# Fitting a nanobody to a HicB-like antitoxin

The target is a HicB-like antitoxin from Cyanophyceae, or possibly one domain of it. Its site poses a problem of mixed chemistry: a helix sets hydrophobic side chains among acidic and basic ones, beside a strand and aromatic loop residues. A binder must cover the nonpolar surface while giving partners to the charges it buries. All structures and binding effects here are computed rather than measured, and may be mistaken.

Target: MNCQYSILIQWSNEDQKYIVSLPEFGPYAHTHGNSYEEALKNGQEVLELLIEDYQARNKPLPKPSNLKVTVEV

Starting nanobody: EVQLVESGGGLVQPGGSLRLSCAASGRTFAIYSMAWFRQAPGQEREFVAGIEALSGRTLYADSVRGRFTNSRDNSKNTLYLQMNSLRAEDTAVYYCAAISFSDNPLSTSEEDYDYWGQGTLVTVSS

Predicted structure:
């Protein structure tokens, strides 16, 4: 299933890691990584597990957020 | 859907040790925070130990800190509770519980957990 969910990667000085948030899935859905590349990979893996889990529980998937910035080509 | 099955309960003497297991079903085990609760006769169910999904952060009730070790093996979909230096007051039915990390952070409140095992009895007696 191709879902266009957001992955937000932010540096944490406290944890000395990149923190990954999945905002459509609520305020608690986090993972992390030691680089942008690792953080993205971990975030994608967690996202796949979340989608699978919601479907297994017959829980409605959240609606992907829309980008509000228009890009002209 | 997550299903939980405890095992390893039994009769043990004071000062002895026992290891409980909780086998979890489902590919998504890694994103579930897991906890042990217990209920002695005539008492309310109380939190014993927990492990937060992904972060691995642990939390212990004061009454078991230093004696009990909670651990998880994601490759085997299993949660463990190693209980050492057992006392008569540890006698209880022990329950495994789980909640998706997206629904709530790790909690000491039984109300926050959606999935429960059947319980396994631990009796500490001379």

Residues are numbered sequentially along each chain, not by an antibody convention.

At the start, the binder's CDR1 lies along the target helix. Its Arg27 pairs with target Glu52, Thr28 and Tyr32 hydrogen-bond to Asp53, and Ile31 rests on Leu49 and Leu50. In CDR2, Leu54 meets target Val46. In CDR3, Phe101 covers target Ala29, His30, Val46 and Leu50, while Asp103 pairs with Arg57 and Lys59.

Each mutant is made from, and compared with, the best design so far, called the incumbent. All substitutions are in the binder.

## I31V and S102N

With I31V in CDR1 and S102N in CDR3, predicted binding is reduced. Val31 keeps isoleucine's partners, target Leu49, Leu50 and Asp53, but Asn102 finds no lasting contact. Binder Phe101 trades target His30 and Val46 for Tyr28, and Asp103 loses its salt bridge to Lys59. Either substitution could be responsible.

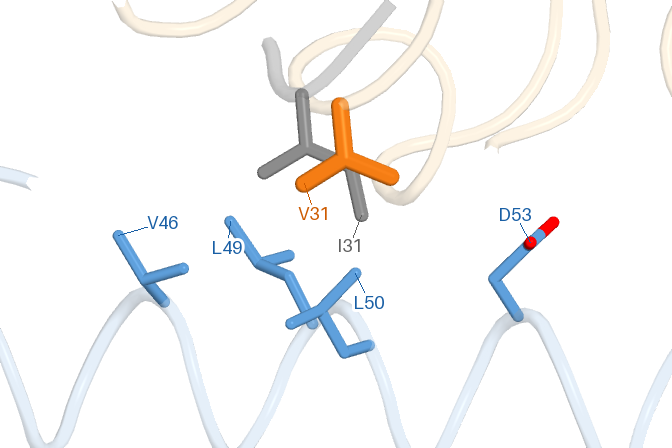
I31V beside target Val46, Leu49, Leu50 and Asp53, with the old side chain gray, the new one orange and target residues blue. Only one of the repeated predictions is pictured each time, with dashes for its possible hydrogen bonds; the description keeps to bonds found in a majority of the models.

## P105R

P105R in CDR3 is predicted to be tolerated. Arginine lies against target Tyr28 as proline does, and its charge finds no acidic partner. The starting design remains the incumbent.

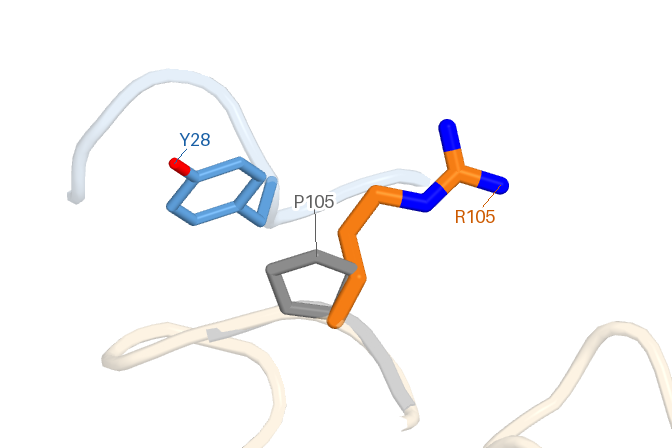
P105R with target Tyr28.

## F101L and S102D

The predicted effect of F101L with S102D is negative. Leu101 reaches only target Tyr28 and Ala29. Asp102 gains a hydrogen bond to target Tyr54 and salt bridges to Arg57 and Lys59, but sits against Leu50 and near Asp53. Repulsion and the cost of burying a carboxylate may outweigh those gains, though the leucine could also contribute.

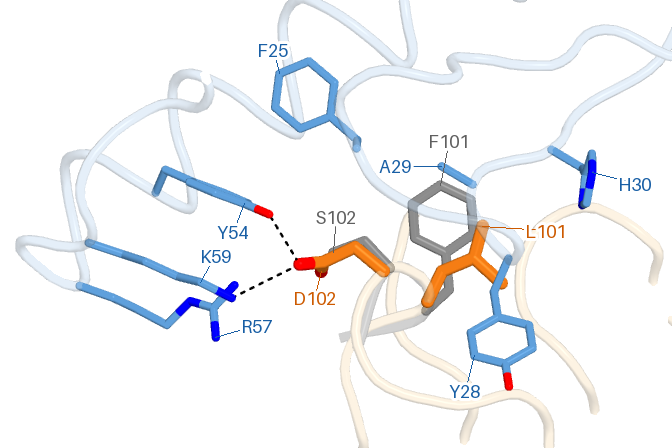
F101L and S102D among target Tyr28, Ala29, Tyr54, Arg57 and Lys59.

## S55G

S55G in CDR2 leaves predicted binding unchanged. Neither serine nor glycine holds a contact with the target, and the substitution is not kept.

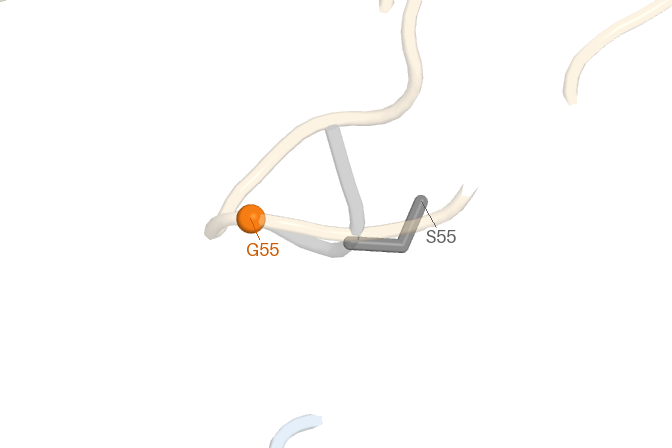
S55G, with no target residue close enough to be drawn.

## T28H and D103Y

A mutant carrying T28H and D103Y is far less likely to bind, by the model, and cannot be placed reliably. It replaces both the threonine that bonds to target Asp53 and the carboxylate that pairs with Arg57 and Lys59. Either loss could be costly.

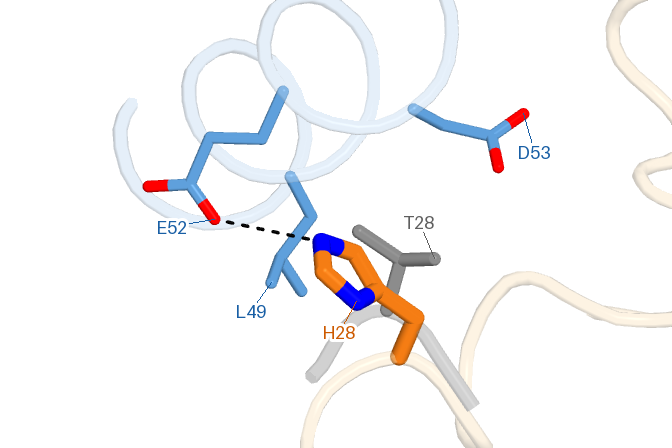
T28H near target Leu49, Glu52 and Asp53.

## S100A, F101V, S102L and D103S

Together, S100A, F101V, S102L and D103S are predicted to be severely damaging, and the binding geometry becomes uncertain. This stretch of CDR3 loses its aromatic ring and its negative charge, while a leucine replaces a small serine hemmed in by target residues. The effects cannot be separated.

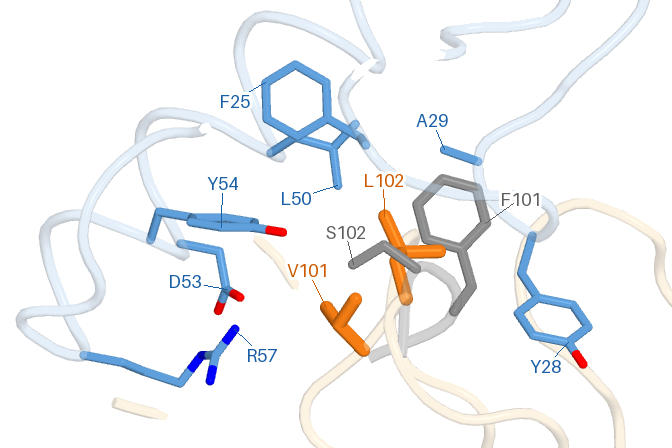
F101V and S102L near target Tyr28, Ala29, Leu50, Tyr54 and Arg57.

## T28N, Y32F, L54M and D103N

Predicted binding falls sharply with T28N, Y32F, L54M and D103N, leaving no dependable model of the complex. The substitutions look conservative, yet Phe32 lacks the hydroxyl for bonding to target Asp53 and Arg57, and Asn103 cannot form salt bridges. Similar shape need not preserve polar chemistry.

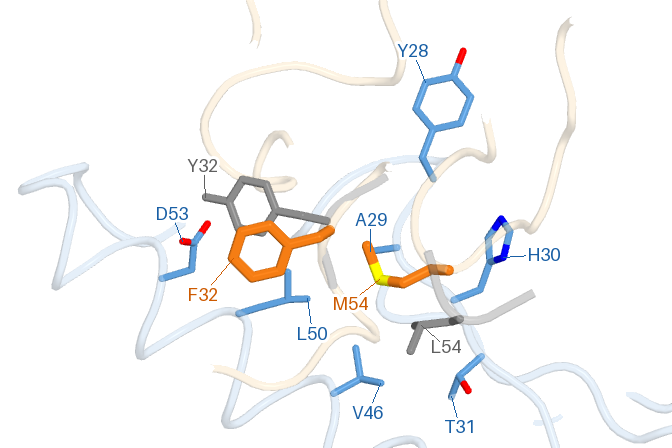
Y32F and L54M near target His30, Thr31, Val46, Leu50 and Asp53.

## I31V

I31V alone is predicted to be damaging. Valine still touches target Leu49, Leu50 and Asp53, and binder Ser102 even gains a hydrogen bond to target Tyr54. The contacts do not explain the loss, but with one carbon fewer, valine probably fills the space against the leucines less well.

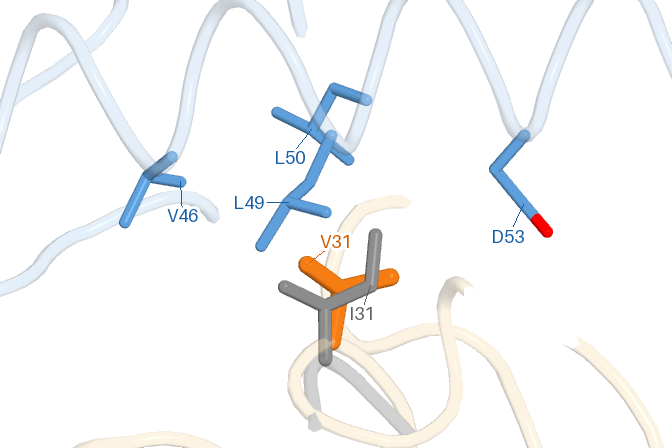
I31V facing target Val46, Leu49, Leu50 and Asp53.

## F101W and S102N

F101W with S102N has a strongly negative predicted effect. Tryptophan spreads over target Phe25, Tyr28, Ala29, Leu50 and Tyr54, leaving His30 and Val46, and Asn102 bonds to Tyr54. However, binder Thr28 loses its hydrogen bond to target Asp53. The bulkier pair may shift CDR1 on the helix.

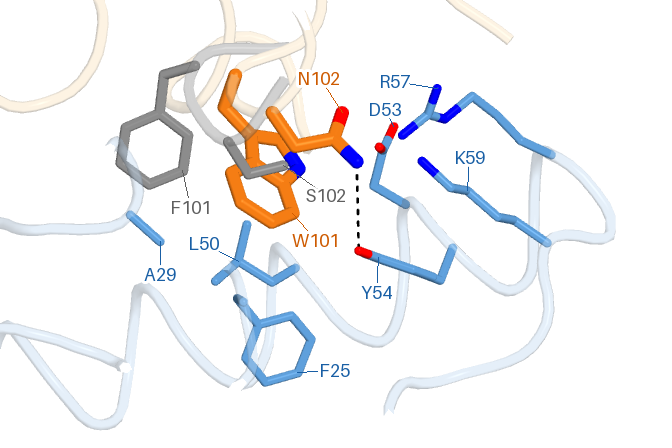
F101W and S102N among target Phe25, Ala29, Leu50, Tyr54 and Arg57.

## F101I

F101I is predicted to be advantageous and becomes the incumbent. Isoleucine touches only target Tyr28 and Ala29, giving up His30, Val46 and Leu50. Meanwhile, binder Leu54 reaches target His30 and Ser102 settles against target Tyr54. Removing the ring may let these neighbors seat better. Leucine at 101 has the same partners, so its earlier result may reflect its different branching or the accompanying Asp102.

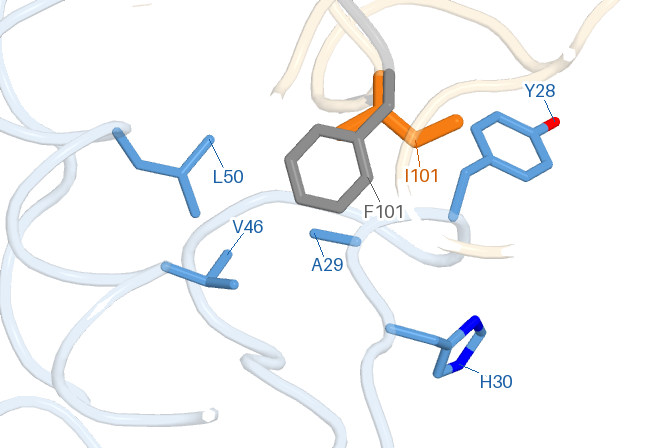
F101I near target Tyr28, Ala29, His30, Val46 and Leu50.

## R27Q, A30Y, L54V and N104G

Predicted binding is unchanged by R27Q, A30Y, L54V and N104G. Gln27 gives up the salt bridge to target Glu52, while binder Tyr30 gains contact with Leu49. Val54 exchanges target His30 and Val46 for Thr31, and position 104 still only grazes Tyr28. Gains and losses may cancel, and none is carried forward.

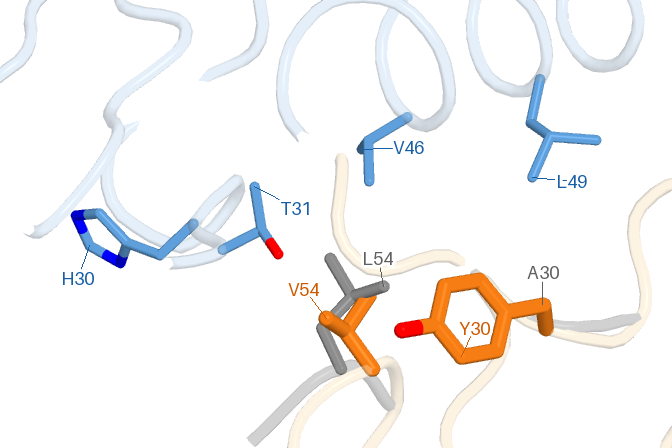
A30Y and L54V with target His30, Thr31, Val46 and Leu49.

## P105R and D114S

Combining P105R with D114S, both in CDR3, improves predicted binding, and both enter the incumbent. Arg105 keeps the contact with target Tyr28, position 114 stays clear of the target, and binder Leu54 loses target His30. These contacts do not account for the gain. P105R is neutral in the starting design, but the background now differs, so neither substitution can take the credit.

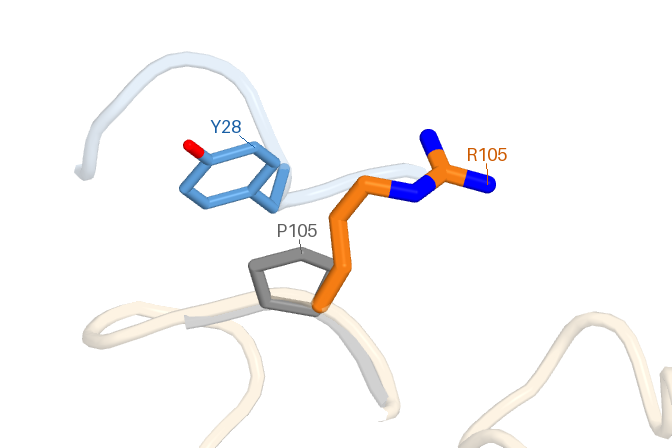
P105R beside target Tyr28.

## L54Y

L54Y makes the nanobody much less likely to bind, by the model, with no reliable placement. The leucine it replaces rests on target Val46, and a rigid phenol ring is probably too large for that space.

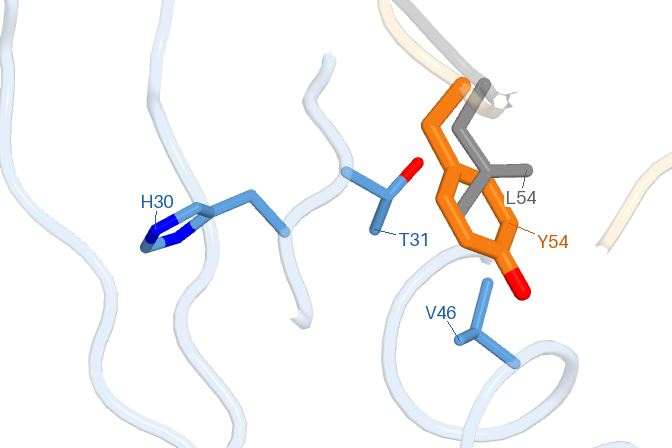
L54Y laid onto the earlier design's pose, near target His30, Thr31 and Val46.

## L54I

L54I is predicted to be tolerated. Isoleucine keeps target Val46 and adds Thr31, suggesting that either branching pattern fits at this size. The incumbent retains leucine.

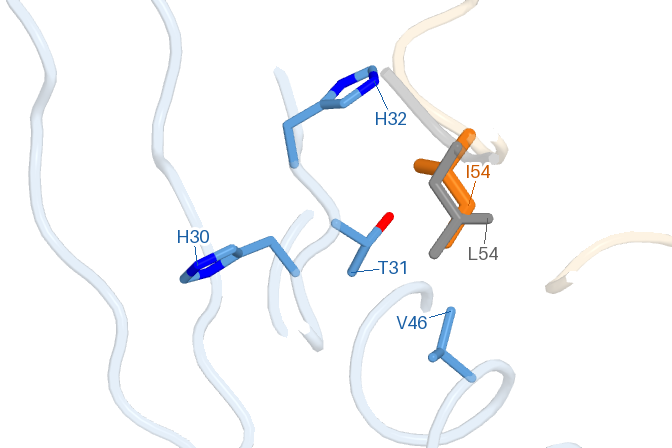
L54I with target His30, Thr31, His32 and Val46.

## Y32F and S100A

The pair Y32F and S100A greatly reduces predicted binding and leaves the complex poorly defined. Each removes a hydroxyl near target Asp53. Tyr32 hydrogen-bonds to that carboxylate whereas Ser100 only brushes it, so Y32F is the likelier cause, though it is not tested alone.

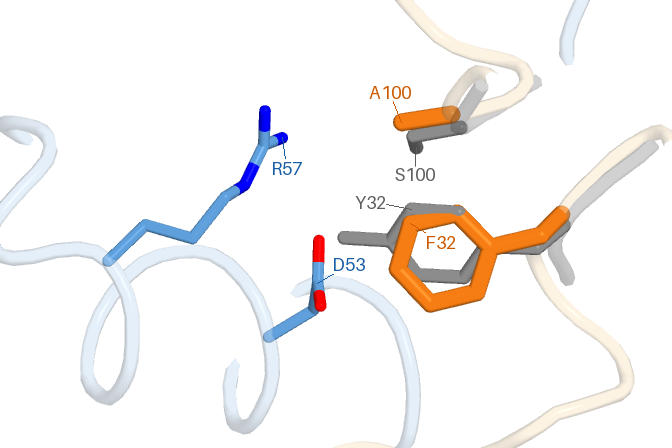
Y32F and S100A laid onto the earlier design's pose, near target Asp53 and Arg57.

## S33N, L54I, I99V and T108S

The predicted effect of S33N, L54I, I99V and T108S is positive, and all four join the incumbent. Only Ile54 holds contacts with the target, at Thr31 and Val46, and it is neutral alone. The others, in CDR1 and CDR3, may act through loop shape, but the contacts offer no explanation.

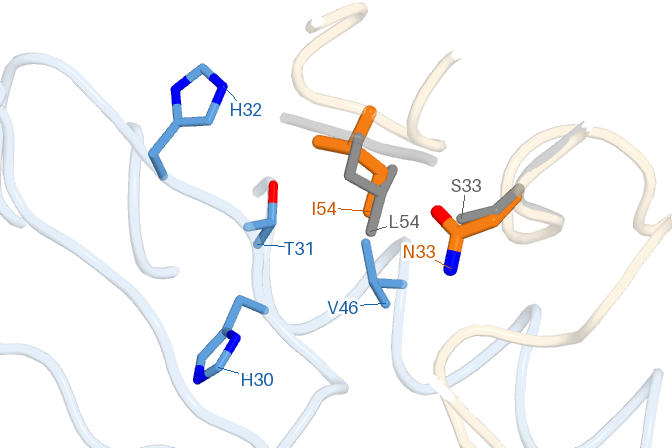
S33N and L54I, shown with target His30, Thr31, His32 and Val46.

## Y32H, I54L, S102H and D103R

Y32H, I54L, S102H and D103R are jointly predicted to be very damaging, with no trustworthy binding geometry. Arg103 would face target Arg57 and Lys59 with like charge. The histidines replace Tyr32, which bonds to target Asp53, and Ser102, which now bonds to Arg57. The return to leucine is the least likely cause.

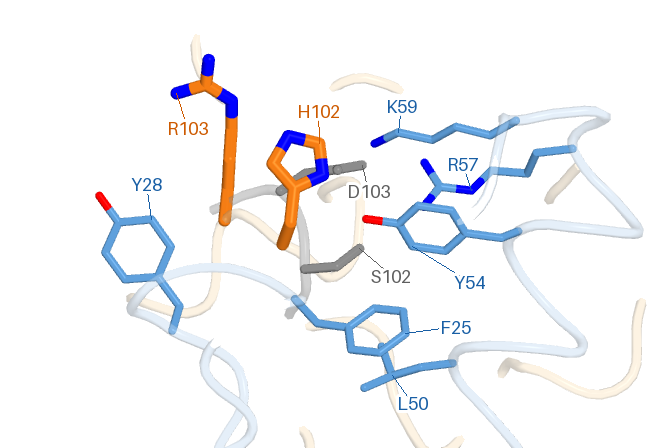
S102H and D103R laid onto the earlier design's pose, near target Tyr28, Tyr54, Arg57 and Lys59.

## R27K, I31L, S102R and Y115G

With R27K, I31L, S102R and Y115G, binding is far less likely by the model, which again cannot settle the complex. Lys27 preserves charge, and Tyr115 only skims the target. Leu31, however, changes the shape presented to the helix, and Arg102 would bring bulk and positive charge beside target Arg57. These two are plausible but unproven causes.

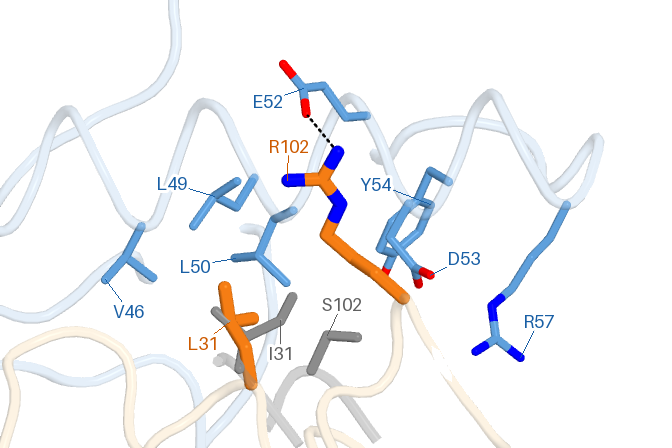
I31L and S102R near target Leu49, Leu50, Asp53, Tyr54 and Arg57.

## The resulting design

The best design carries S33N, L54I, I99V, F101I, P105R, T108S and D114S. Its predicted binding is far better than that of the start, and its interface is modelled with confidence.

Final nanobody: EVQLVESGGGLVQPGGSLRLSCAASGRTFAIYNMAWFRQAPGQEREFVAGIEAISGRTLYADSVRGRFTNSRDNSKNTLYLQMNSLRAEDTAVYYCAAVSISDNRLSSSEEDYSYWGQGTLVTVSS

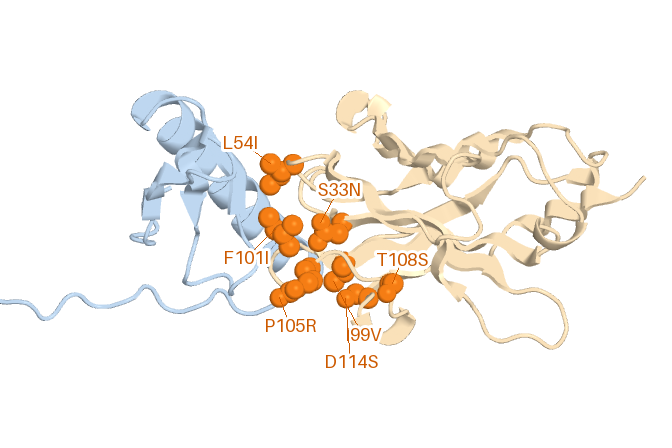
The final complex, with the target pale blue, the binder pale orange and side chains that differ from the start as orange spheres.

## What the target asks of a binder

The predictions favor well-fitted aliphatic side chains on the nonpolar surface. Binder position 31 prefers isoleucine to valine against target Leu49 and Leu50. Position 101 prefers isoleucine to phenylalanine beside target Ala29. Position 54 accepts leucine or isoleucine against target Val46, but not tyrosine.

They also favor keeping the polar partners: binder Thr28 and Tyr32 for target Asp53, a small Ser102 beside target Tyr54 and Arg57, and Asp103 for Arg57 and Lys59. Every mutant altering one of these fares worse in the model, although always with other substitutions present. Binder Arg27, paired with target Glu52, appears more negotiable, and target Tyr28 accepts either proline or arginine at 105.

The changes to avoid, on these predictions, are large rings at 54 and probably 101, bulk or charge at 102, loss of the acid at 103, and loss of the hydroxyls that meet target Asp53.